# Fitting a minibinder to a RelE/StbE family toxin

An exposed β-strand poses two chemical problems at once: its backbone needs hydrogen-bond partners, and its side chains need compatible neighbours. The site on this target, a RelE/StbE family addiction module toxin from Bacillota, combines such strands with helices and loops, and a 64-residue minibinder has to accommodate them all. Every structure and binding outcome here is computed, not measured.

Target sequence: MMKINRTSRFKKEYRQMMKRGYDSKLFEYVVGELANGRPLAEKYNDHALKGSFEGFRECHIQPDWLLIYIVENDVLMLTLTRTYTIERTREESLDLMLADIEKYCSFVISAVIGDFGEEISSTYTFAVFISAPLETRIERIKQRAYGQHGERIREGGDMYEQHLKFVDFVASRSLLRIEEWAETLVCPVIHVDGTKSISENTKMVVEKYLHILSVDNE

Starting binder: MKSYPIYNEDGEVDYVDFDPSDEDATDKDKDPDNAFRIIMFTDDDLDEAEALAREVYLKLKALQ

Folding the sequences together gives this model.
């Protein structure tokens, strides 16, 4: 049976699903099948993702409940879990997004890449790329793994090899696609160090945005 | 906050968190001439992006 790890985003979203009354037994069954390496029945619509989620898989715990995960080196990493009321095409989702942009006027969107086509991207007044330096992200991964598993991930432990392979997977992930997309933006783009506090980064983003506004109005 | 997937023609997907999440926003919150329209994007972890997006939204909204 695979070891099961959970991202911070997954933990937050799972708590929200439970708060909304979703059935944990359905989730536990699906994760149990995945952790034992068994194929999911067709109704769960288990499939590989592409694009910004290359290397991830998605399945439906139930029709309106998604689970996004990675399987690497006998580790099951649960990354996202969320709900949708109906399945949508890309065009339908973009129409909803354009309607929300018109409805609210001001917004902040968070996304993995954010490349939704020129009609959407031309509405942005500012873009923020949030990342941590690779060496810092690797240290955080190692620290979390040790906190979860202890000596099992160290040399001589039964999880040592799979831990090394997971670290190598994260280290080898390319940022090129994101960087190439960001270069197409006509709005200002800034970088934010994701290891700093939310308070520090909020102050910096707000100050940079207001500065850019003052330049544009002159 | 709203969340929905966006698929391209090749089946590539990006999951979107849209944070003007004040479902009770009034017409006085609409000022197109002073609107901020911000995208926060990250390589693999949306927690930092979502948390930052919420705080930035609240701060900028308070300055309007």
């Amino acid at each position: 049976m695979m070891k099961i790890n959970r991202t911070s985003r997954f933990k937050k979203e799972y708590r929200q699903m439970m708060k909304r009354g979703y059935d944990s037994k359905l989730f536990e069954y699906v994760v149990g099948e995945l952790a034992n390496g068994r194929p999911l029945a067709e109704k769960y619509n288990d499939h590989a993702l592409k694009g910004s989620f290359e290397g991830f898989r998605e399945c439906h715990i139930q029709p309106d409940w998604l689970l996004i995960y990675i399987v690497e080196n006998d580790v099951l990493m649960l990354t996202l879990t969320r709900t949708y009321t109906i399945e949508r095409t890309r065009e339908e989702s973009l129409d909803l997004m354009l309607a929300d942009i018109e409805k609210y006027c001001s917004f902040v969107i968070s996304a993995v890449i954010g490349d939704f086509g020129e009609e959407i991207s031309s509405t942005y007044t500012f873009a923020v790329f949030i990342s941590a330096p690779l060496e810092t992200r690797i240290e955080r991964i190692k620290q979390r793994a040790y906190g979860q598993h202890g000596e099992r991930i160290r040399e001589g432990g039964d999880m040592y090899e799979q831990h090394l392979k997971f670290v190598d997977f994260v280290a080898s992930r390319s940022l090129l696609r994101i960087e190439e997309w960001a270069e197409t933006l006509v709005c200002p783009v800034i970088h934010v160090d994701g290891t700093k506090s939310i308070s520090e980064n909020t102050k910096m983003v707000v100050e940079k945005y207001l500065h850019i506004l003052s330049v544009d109005n002159e | 906050m709203k969340s929905y997937p966006i698929y391209n023609e090749d089946g590539e997907v990006d999951y979107v968190d849209f944070d003007p999440s004040d479902e009770d926003a009034t017409d006085k919150d609409k000022d197109p001439d002073n609107a901020f329209r911000i995208i926060m994007f990250t390589d693999d972890d949306l927690d930092e992006a979502e948390a930052l997006a919420r705080e930035v939204y609240l701060k900028l909204k308070a300055l309007q």

Each round makes substitutions in the baseline, the best binder so far.

## Round 1: Tyr4 to Ile, Glu50 to Gln

Binder Tyr4, in the first strand, rests on target Met97, while Glu50, in the helix, forms a salt bridge with target Lys12. What do these substitutions mean for binding?

Prediction: Essentially unaltered binding.

Both new side chains only graze the target, suggesting that neither old contact is essential. The starting design remains the baseline.

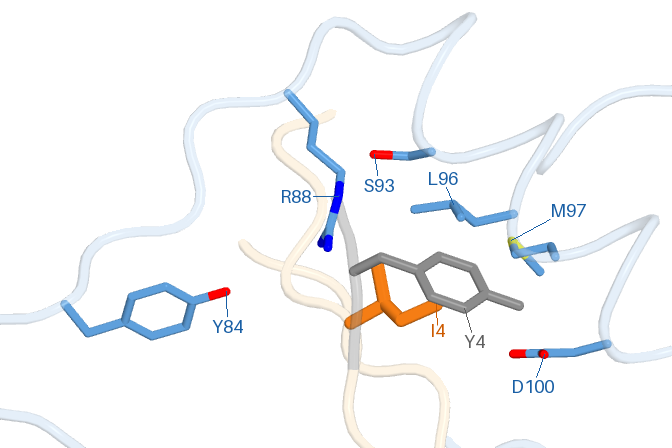
Tyr4 to Ile near target Ser93, Met97 and Asp100, with the old side chain gray, the new one orange and target residues blue. Only one of the repeated predictions is pictured each time, with dashes for its possible hydrogen bonds; some don't hold up in repeat predictions, and the text doesn't count them.

## Round 2: Asn8 to Asp, Tyr15 to Gly

Binder loop residue Asn8 brushes target Arg90 and Arg177, and Tyr15, in the second strand, skims target Ser110 through Val112. Would you expect this pair to loosen the hold?

Prediction: No, the hold is about the same.

Asp8 finds no lasting partner, and Gly15 stays peripheral. There is probably little to lose in this pose, and the baseline stands.

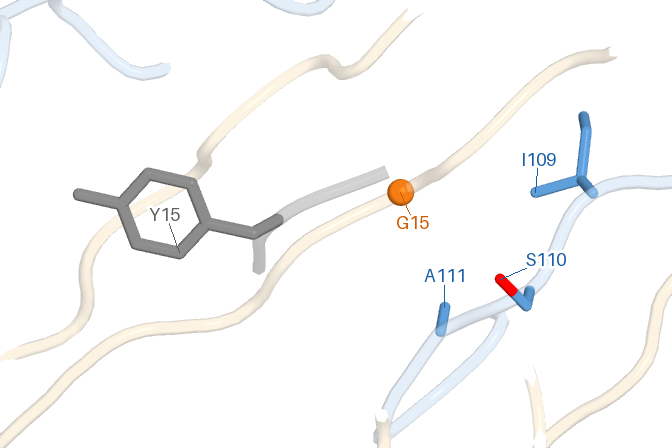
Tyr15 to Gly near target Ile109, Ser110 and Ala111, with the old binder overlaid on the new pose.

## Round 3: Asp22 to Ile, Ile38 to Arg

Binder loop residue Asp22 hardly reaches target Tyr104. Ile38, in the third strand, pairs its backbone with target Phe107 and Ile109 and leans on Val108 and Phe126. Do these substitutions improve the binder?

Prediction: It appears not; binding worsens.

Ile22 has no stable contact. Arg38 takes over target contacts formerly held by binder Arg37, including Cys105 and Thr125, while binder Ile39 inherits the old pairing. The strand seems to slip by one residue, perhaps to keep a charge out of hydrophobic surroundings. Neither substitution is kept.

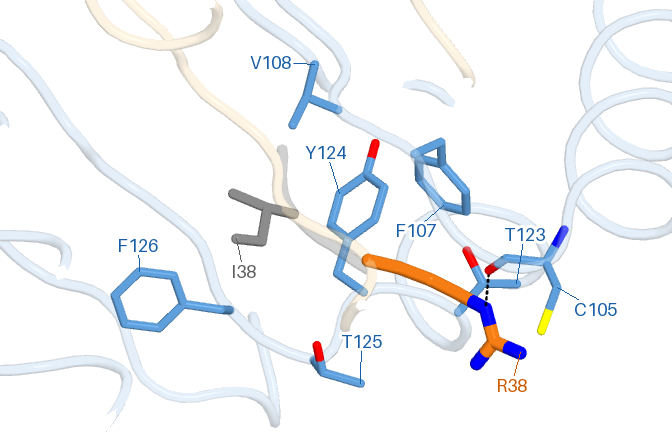
Ile38 to Arg among target Cys105, Phe107, Val108, Thr125 and Phe126.

## Round 4: Met40 to Ile, Thr42 to Tyr

In the binder's third strand, Met40 contacts target Val108, Val128 and Ile130. Thr42 hydrogen-bonds to the target backbone at Ala111, Val112 and Ile130. What happens to target engagement?

Prediction: Probably stronger engagement.

Ile40 keeps methionine's contacts, while Tyr42 lies against target Ile130 without threonine's hydrogen bonds. Isoleucine's β-branched shape may steady the strand, although either substitution could be responsible. Both enter the baseline.

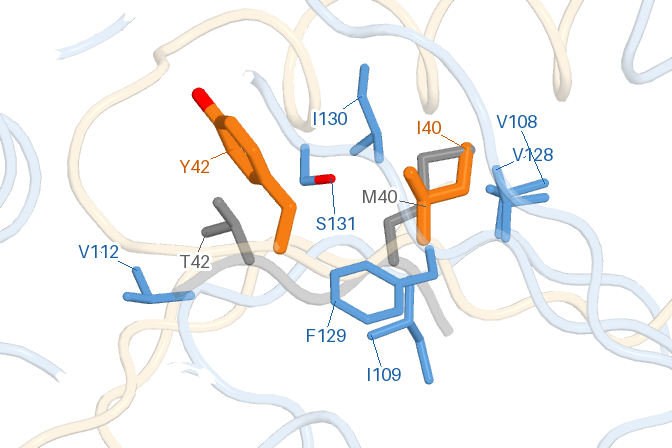
Met40 to Ile and Thr42 to Tyr beside target Val108, Val112, Val128 and Ile130.

## Round 5: Ile40 to Val, Tyr57 to Phe

Binder Ile40 and helix residue Tyr57 both touch target Val108. Is the substituted binder better, worse or equivalent?

Prediction: A worse binder.

Phe57 still reaches target Val108. Val40, one carbon shorter than isoleucine, keeps its backbone pairing but loses that contact. Poorer filling is a plausible cause, though the missing tyrosine hydroxyl may also matter. The baseline stays.

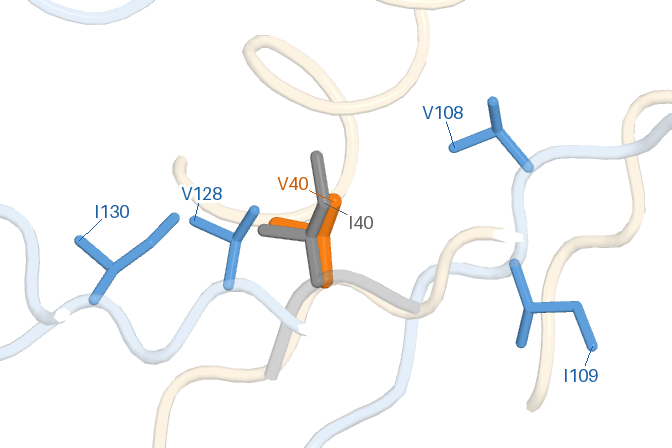
Ile40 to Val among target Val108, Ile109, Val128 and Ile130.

## Round 6: Phe18 to Leu, Phe36 to Trp

Binder Phe18, in the second strand, occupies a pocket of target Asp100, Ile101, Tyr104, Phe107 and Ile109. Phe36, in the third, meets target Ser106 through Val108, plus Tyr209. Does this variant bind better or worse than the baseline?

Prediction: Worse.

Trp36 preserves the old contacts, but Leu18 loses target Ile101 and Tyr104. Leucine may underfill the pocket, or tryptophan may fit awkwardly. Both are dropped.

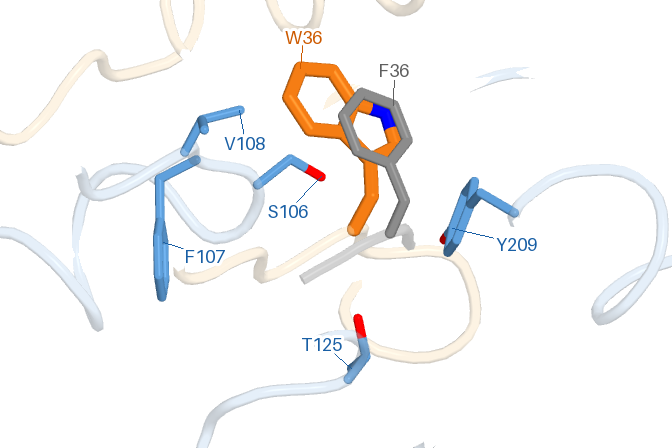
Phe36 to Trp beside target Ser106, Phe107, Val108 and Tyr209.

## Round 7: Tyr4 to Phe, Tyr15 to Asn

Binder Tyr4 sits on target Met97, and in this baseline Tyr15 lies against target Glu13 and Gln16. What is the consequence for binding?

Prediction: Reduced binding.

Phe4 leaves target Met97, and Asn15 meets target Lys12. The contacts do not readily explain the decline, since earlier rounds replace each tyrosine without apparent cost. The baseline is retained.

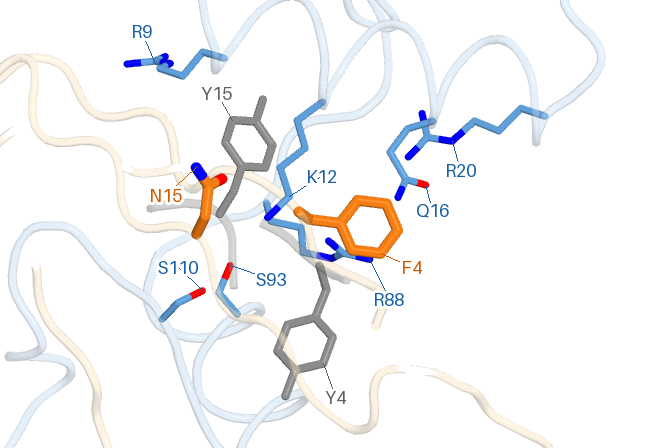
Tyr15 to Asn and Tyr4 to Phe with target Lys12, Gln16, Arg20 and Arg88.

## Round 8: Tyr15 to Gly, Asp17 to Phe

Binder Tyr15 touches target Glu13 and Gln16. Along the same strand, Asp17 forms a salt bridge with target Lys19 and pairs with the backbone of target Ser110. Should replacing them loosen the hold?

Prediction: No, it tightens it.

Gly15 makes only glancing contact. Phe17 settles among target Met97, Asp100, Ile101, Phe107 and Ile109, largely the pocket binder Phe18 occupied, and that neighbour moves onto target Val108. The shifted strand probably buries more hydrophobic surface, with glycine possibly easing the rearrangement. This variant becomes the baseline.

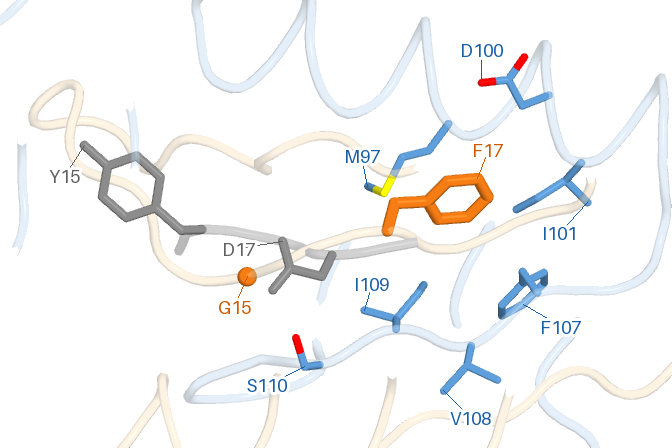
Asp17 to Phe and Tyr15 to Gly with target Met97, Ile101, Phe107, Ile109 and Ser110.

## Round 9: Pro32 to Tyr, Ile40 to Glu

Binder loop residue Pro32 touches target Cys105, and Ile40 sits among target Val108, Val128 and Ile130. Is the binder improved by this pair?

Prediction: It appears not; binding worsens greatly.

The pose shifts, Tyr32 has no consistent partner, and Glu40 loses isoleucine's packing and backbone pairing. The cost of burying a carboxylate among hydrophobic side chains is the likeliest explanation. Neither substitution carries forward.

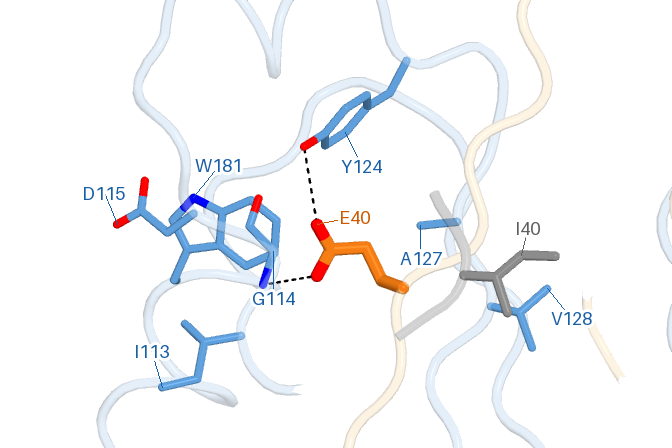
Ile40 to Glu near target Ile113, Tyr124, Val128 and Trp181.

## Round 10: Asp14 to Met, Ala49 to Thr

Binder Asp14, in the second strand, forms a salt bridge with target Arg90 and pairs with target Val112. Helix residue Ala49 skims target Ser110, Ala111 and Ile130. How does engagement respond?

Prediction: Probably no change.

Met14 keeps the backbone pairing and trades the salt bridge for contact with target Phe116, perhaps an even exchange. Thr49 remains marginal, and the baseline holds.

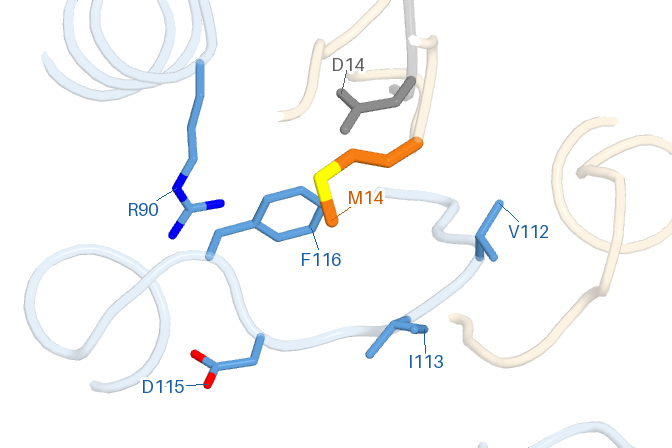
Asp14 to Met beside target Arg90, Val112 and Phe116.

## Round 11: Tyr42 to Thr, Asp44 to Gly

Binder Tyr42 pairs with target Ala111 and rests on Ile130, while loop residue Asp44 grazes target Arg137. Is this variant better, worse or equivalent?

Prediction: Equivalent.

Thr42 keeps the pairing and hydrogen-bonds to the backbone of target Ile130, which may offset the lost packing. Gly44 makes no regular contact. The baseline is unchanged.

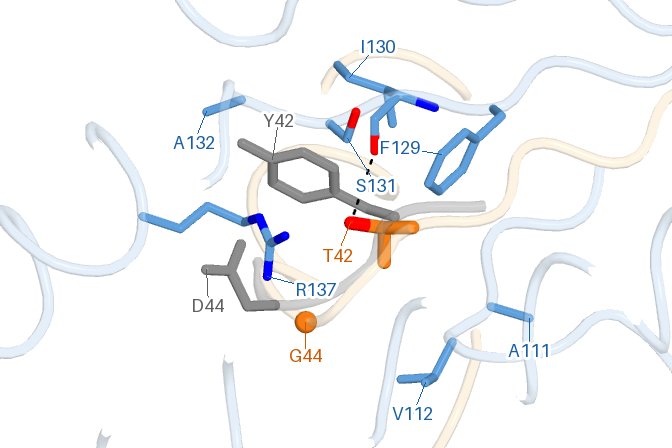
Tyr42 to Thr and Asp44 to Gly near target Ala111, Ile130 and Arg137.

## Round 12: Glu9 to Arg, Asp29 to Ala

In the binder's loops, Glu9 lies against target Arg90, and Asp29 hydrogen-bonds to target Cys105 and Ser106. Do the substitutions leave binding better or worse than the baseline?

Prediction: Worse.

Arg9 gains a salt bridge with target Asp115, but Ala29 loses aspartate's hydrogen bonds. Releasing that loop may outweigh the new charge pair, although arginine could carry its own cost. Both are set aside.

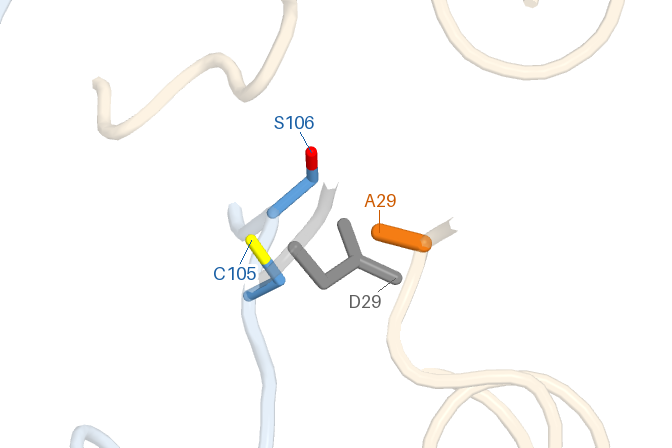
Asp29 to Ala beside target Cys105 and Ser106.

## Round 13: Glu9 to Phe, Leu46 to Pro

Binder Glu9 contacts target Arg90, and Leu46, early in the helix, touches target Ala111 and Val112. What follows for binding?

Prediction: Binding is about unaltered.

Phe9 still meets target Arg90, while Pro46 gives up leucine's contacts. These seem dispensable, and proline is often tolerated where a helix begins. The baseline remains.

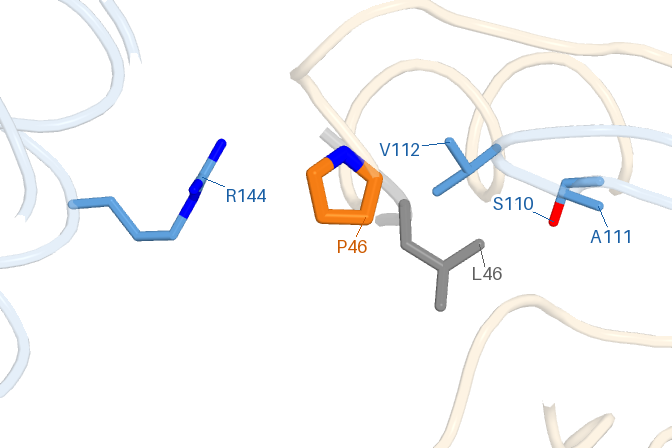
Leu46 to Pro near target Ser110, Ala111 and Val112.

## Round 14: Ala25 to Glu, Tyr42 to Thr

Binder loop residue Ala25 touches target Tyr104, and Tyr42 leans on target Ile130. Would you expect a looser hold?

Prediction: No, the hold is much the same.

Each new residue adds a hydrogen bond to its existing partner. Such bonds may gain little because they replace bonds to water. Neither substitution is adopted.

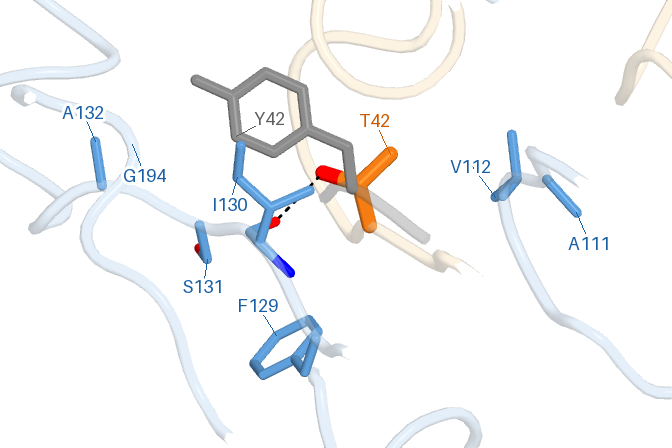
Tyr42 to Thr beside target Ala111, Phe129, Ile130 and Ser131.

## Round 15: Phe41 to Met, Ala53 to Trp

Binder Phe41, in the third strand, nestles among target Val128, Phe129, Ile178, Trp181 and Ala182. Helix residue Ala53 touches target Ser110. Does this pair improve the binder?

Prediction: It appears not; binding weakens.

Met41 keeps its backbone pairing and reaches target Ile113 and Gly114, but loses packing against Val128, Phe129 and Ala182. Trp53 stays on target Ser110. Flexible methionine may fill the pocket less well than a ring, or tryptophan may crowd the interface. The baseline stands.

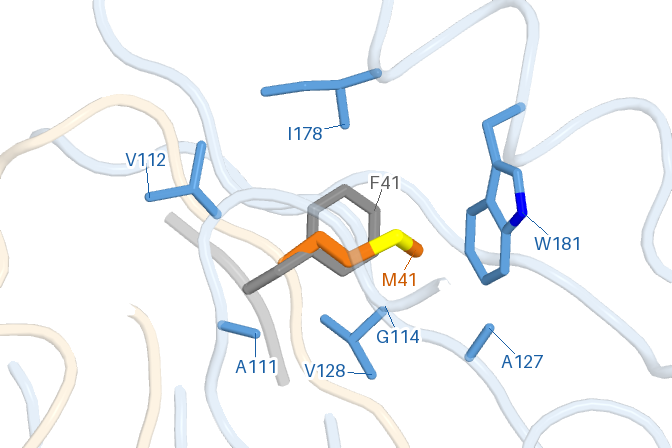
Phe41 to Met among target Gly114, Val128, Ile178 and Trp181.

## The overall best design

The round 8 variant ranks highest, with a confidently modelled interface and far better predicted binding than the start. It carries Tyr15 to Gly, Asp17 to Phe, Met40 to Ile and Thr42 to Tyr.

Final binder: MKSYPIYNEDGEVDGVFFDPSDEDATDKDKDPDNAFRIIIFYDDDLDEAEALAREVYLKLKALQ

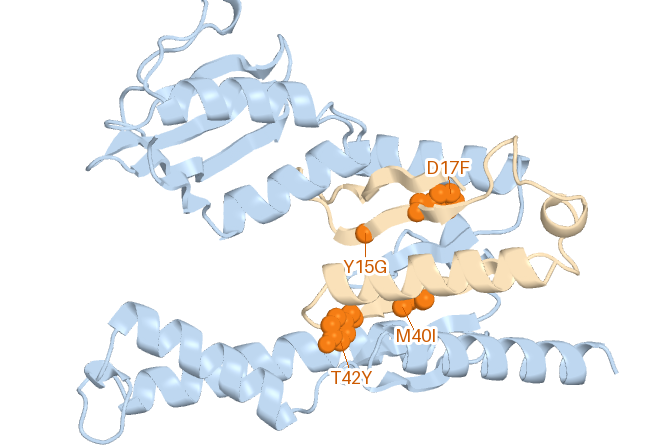
The final complex, with the target pale blue, the binder pale orange and side chains that differ from the start as orange spheres.

## What this target wants

The predictions favor a binder strand, residues 36 to 42, paired with the target backbone along Phe107 to Ala111 and Thr125 to Ile130. Its preferred side chains are hydrophobic: isoleucine at 38 and 40, and phenylalanine at 41, facing target Trp181. They also favor phenylalanines at binder 17 and 18, alongside Gly15, covering target Ile101, Phe107 and Val108, and a hydrogen-bonding aspartate at binder 29 beside target Ser106.

Binder positions 14, 42, 44, 46 and 49 look more forgiving. Because substitutions come in pairs, these individual preferences remain inferences. The models argue against smaller side chains in the hydrophobic pockets and against charge at binder 38 or, above all, 40.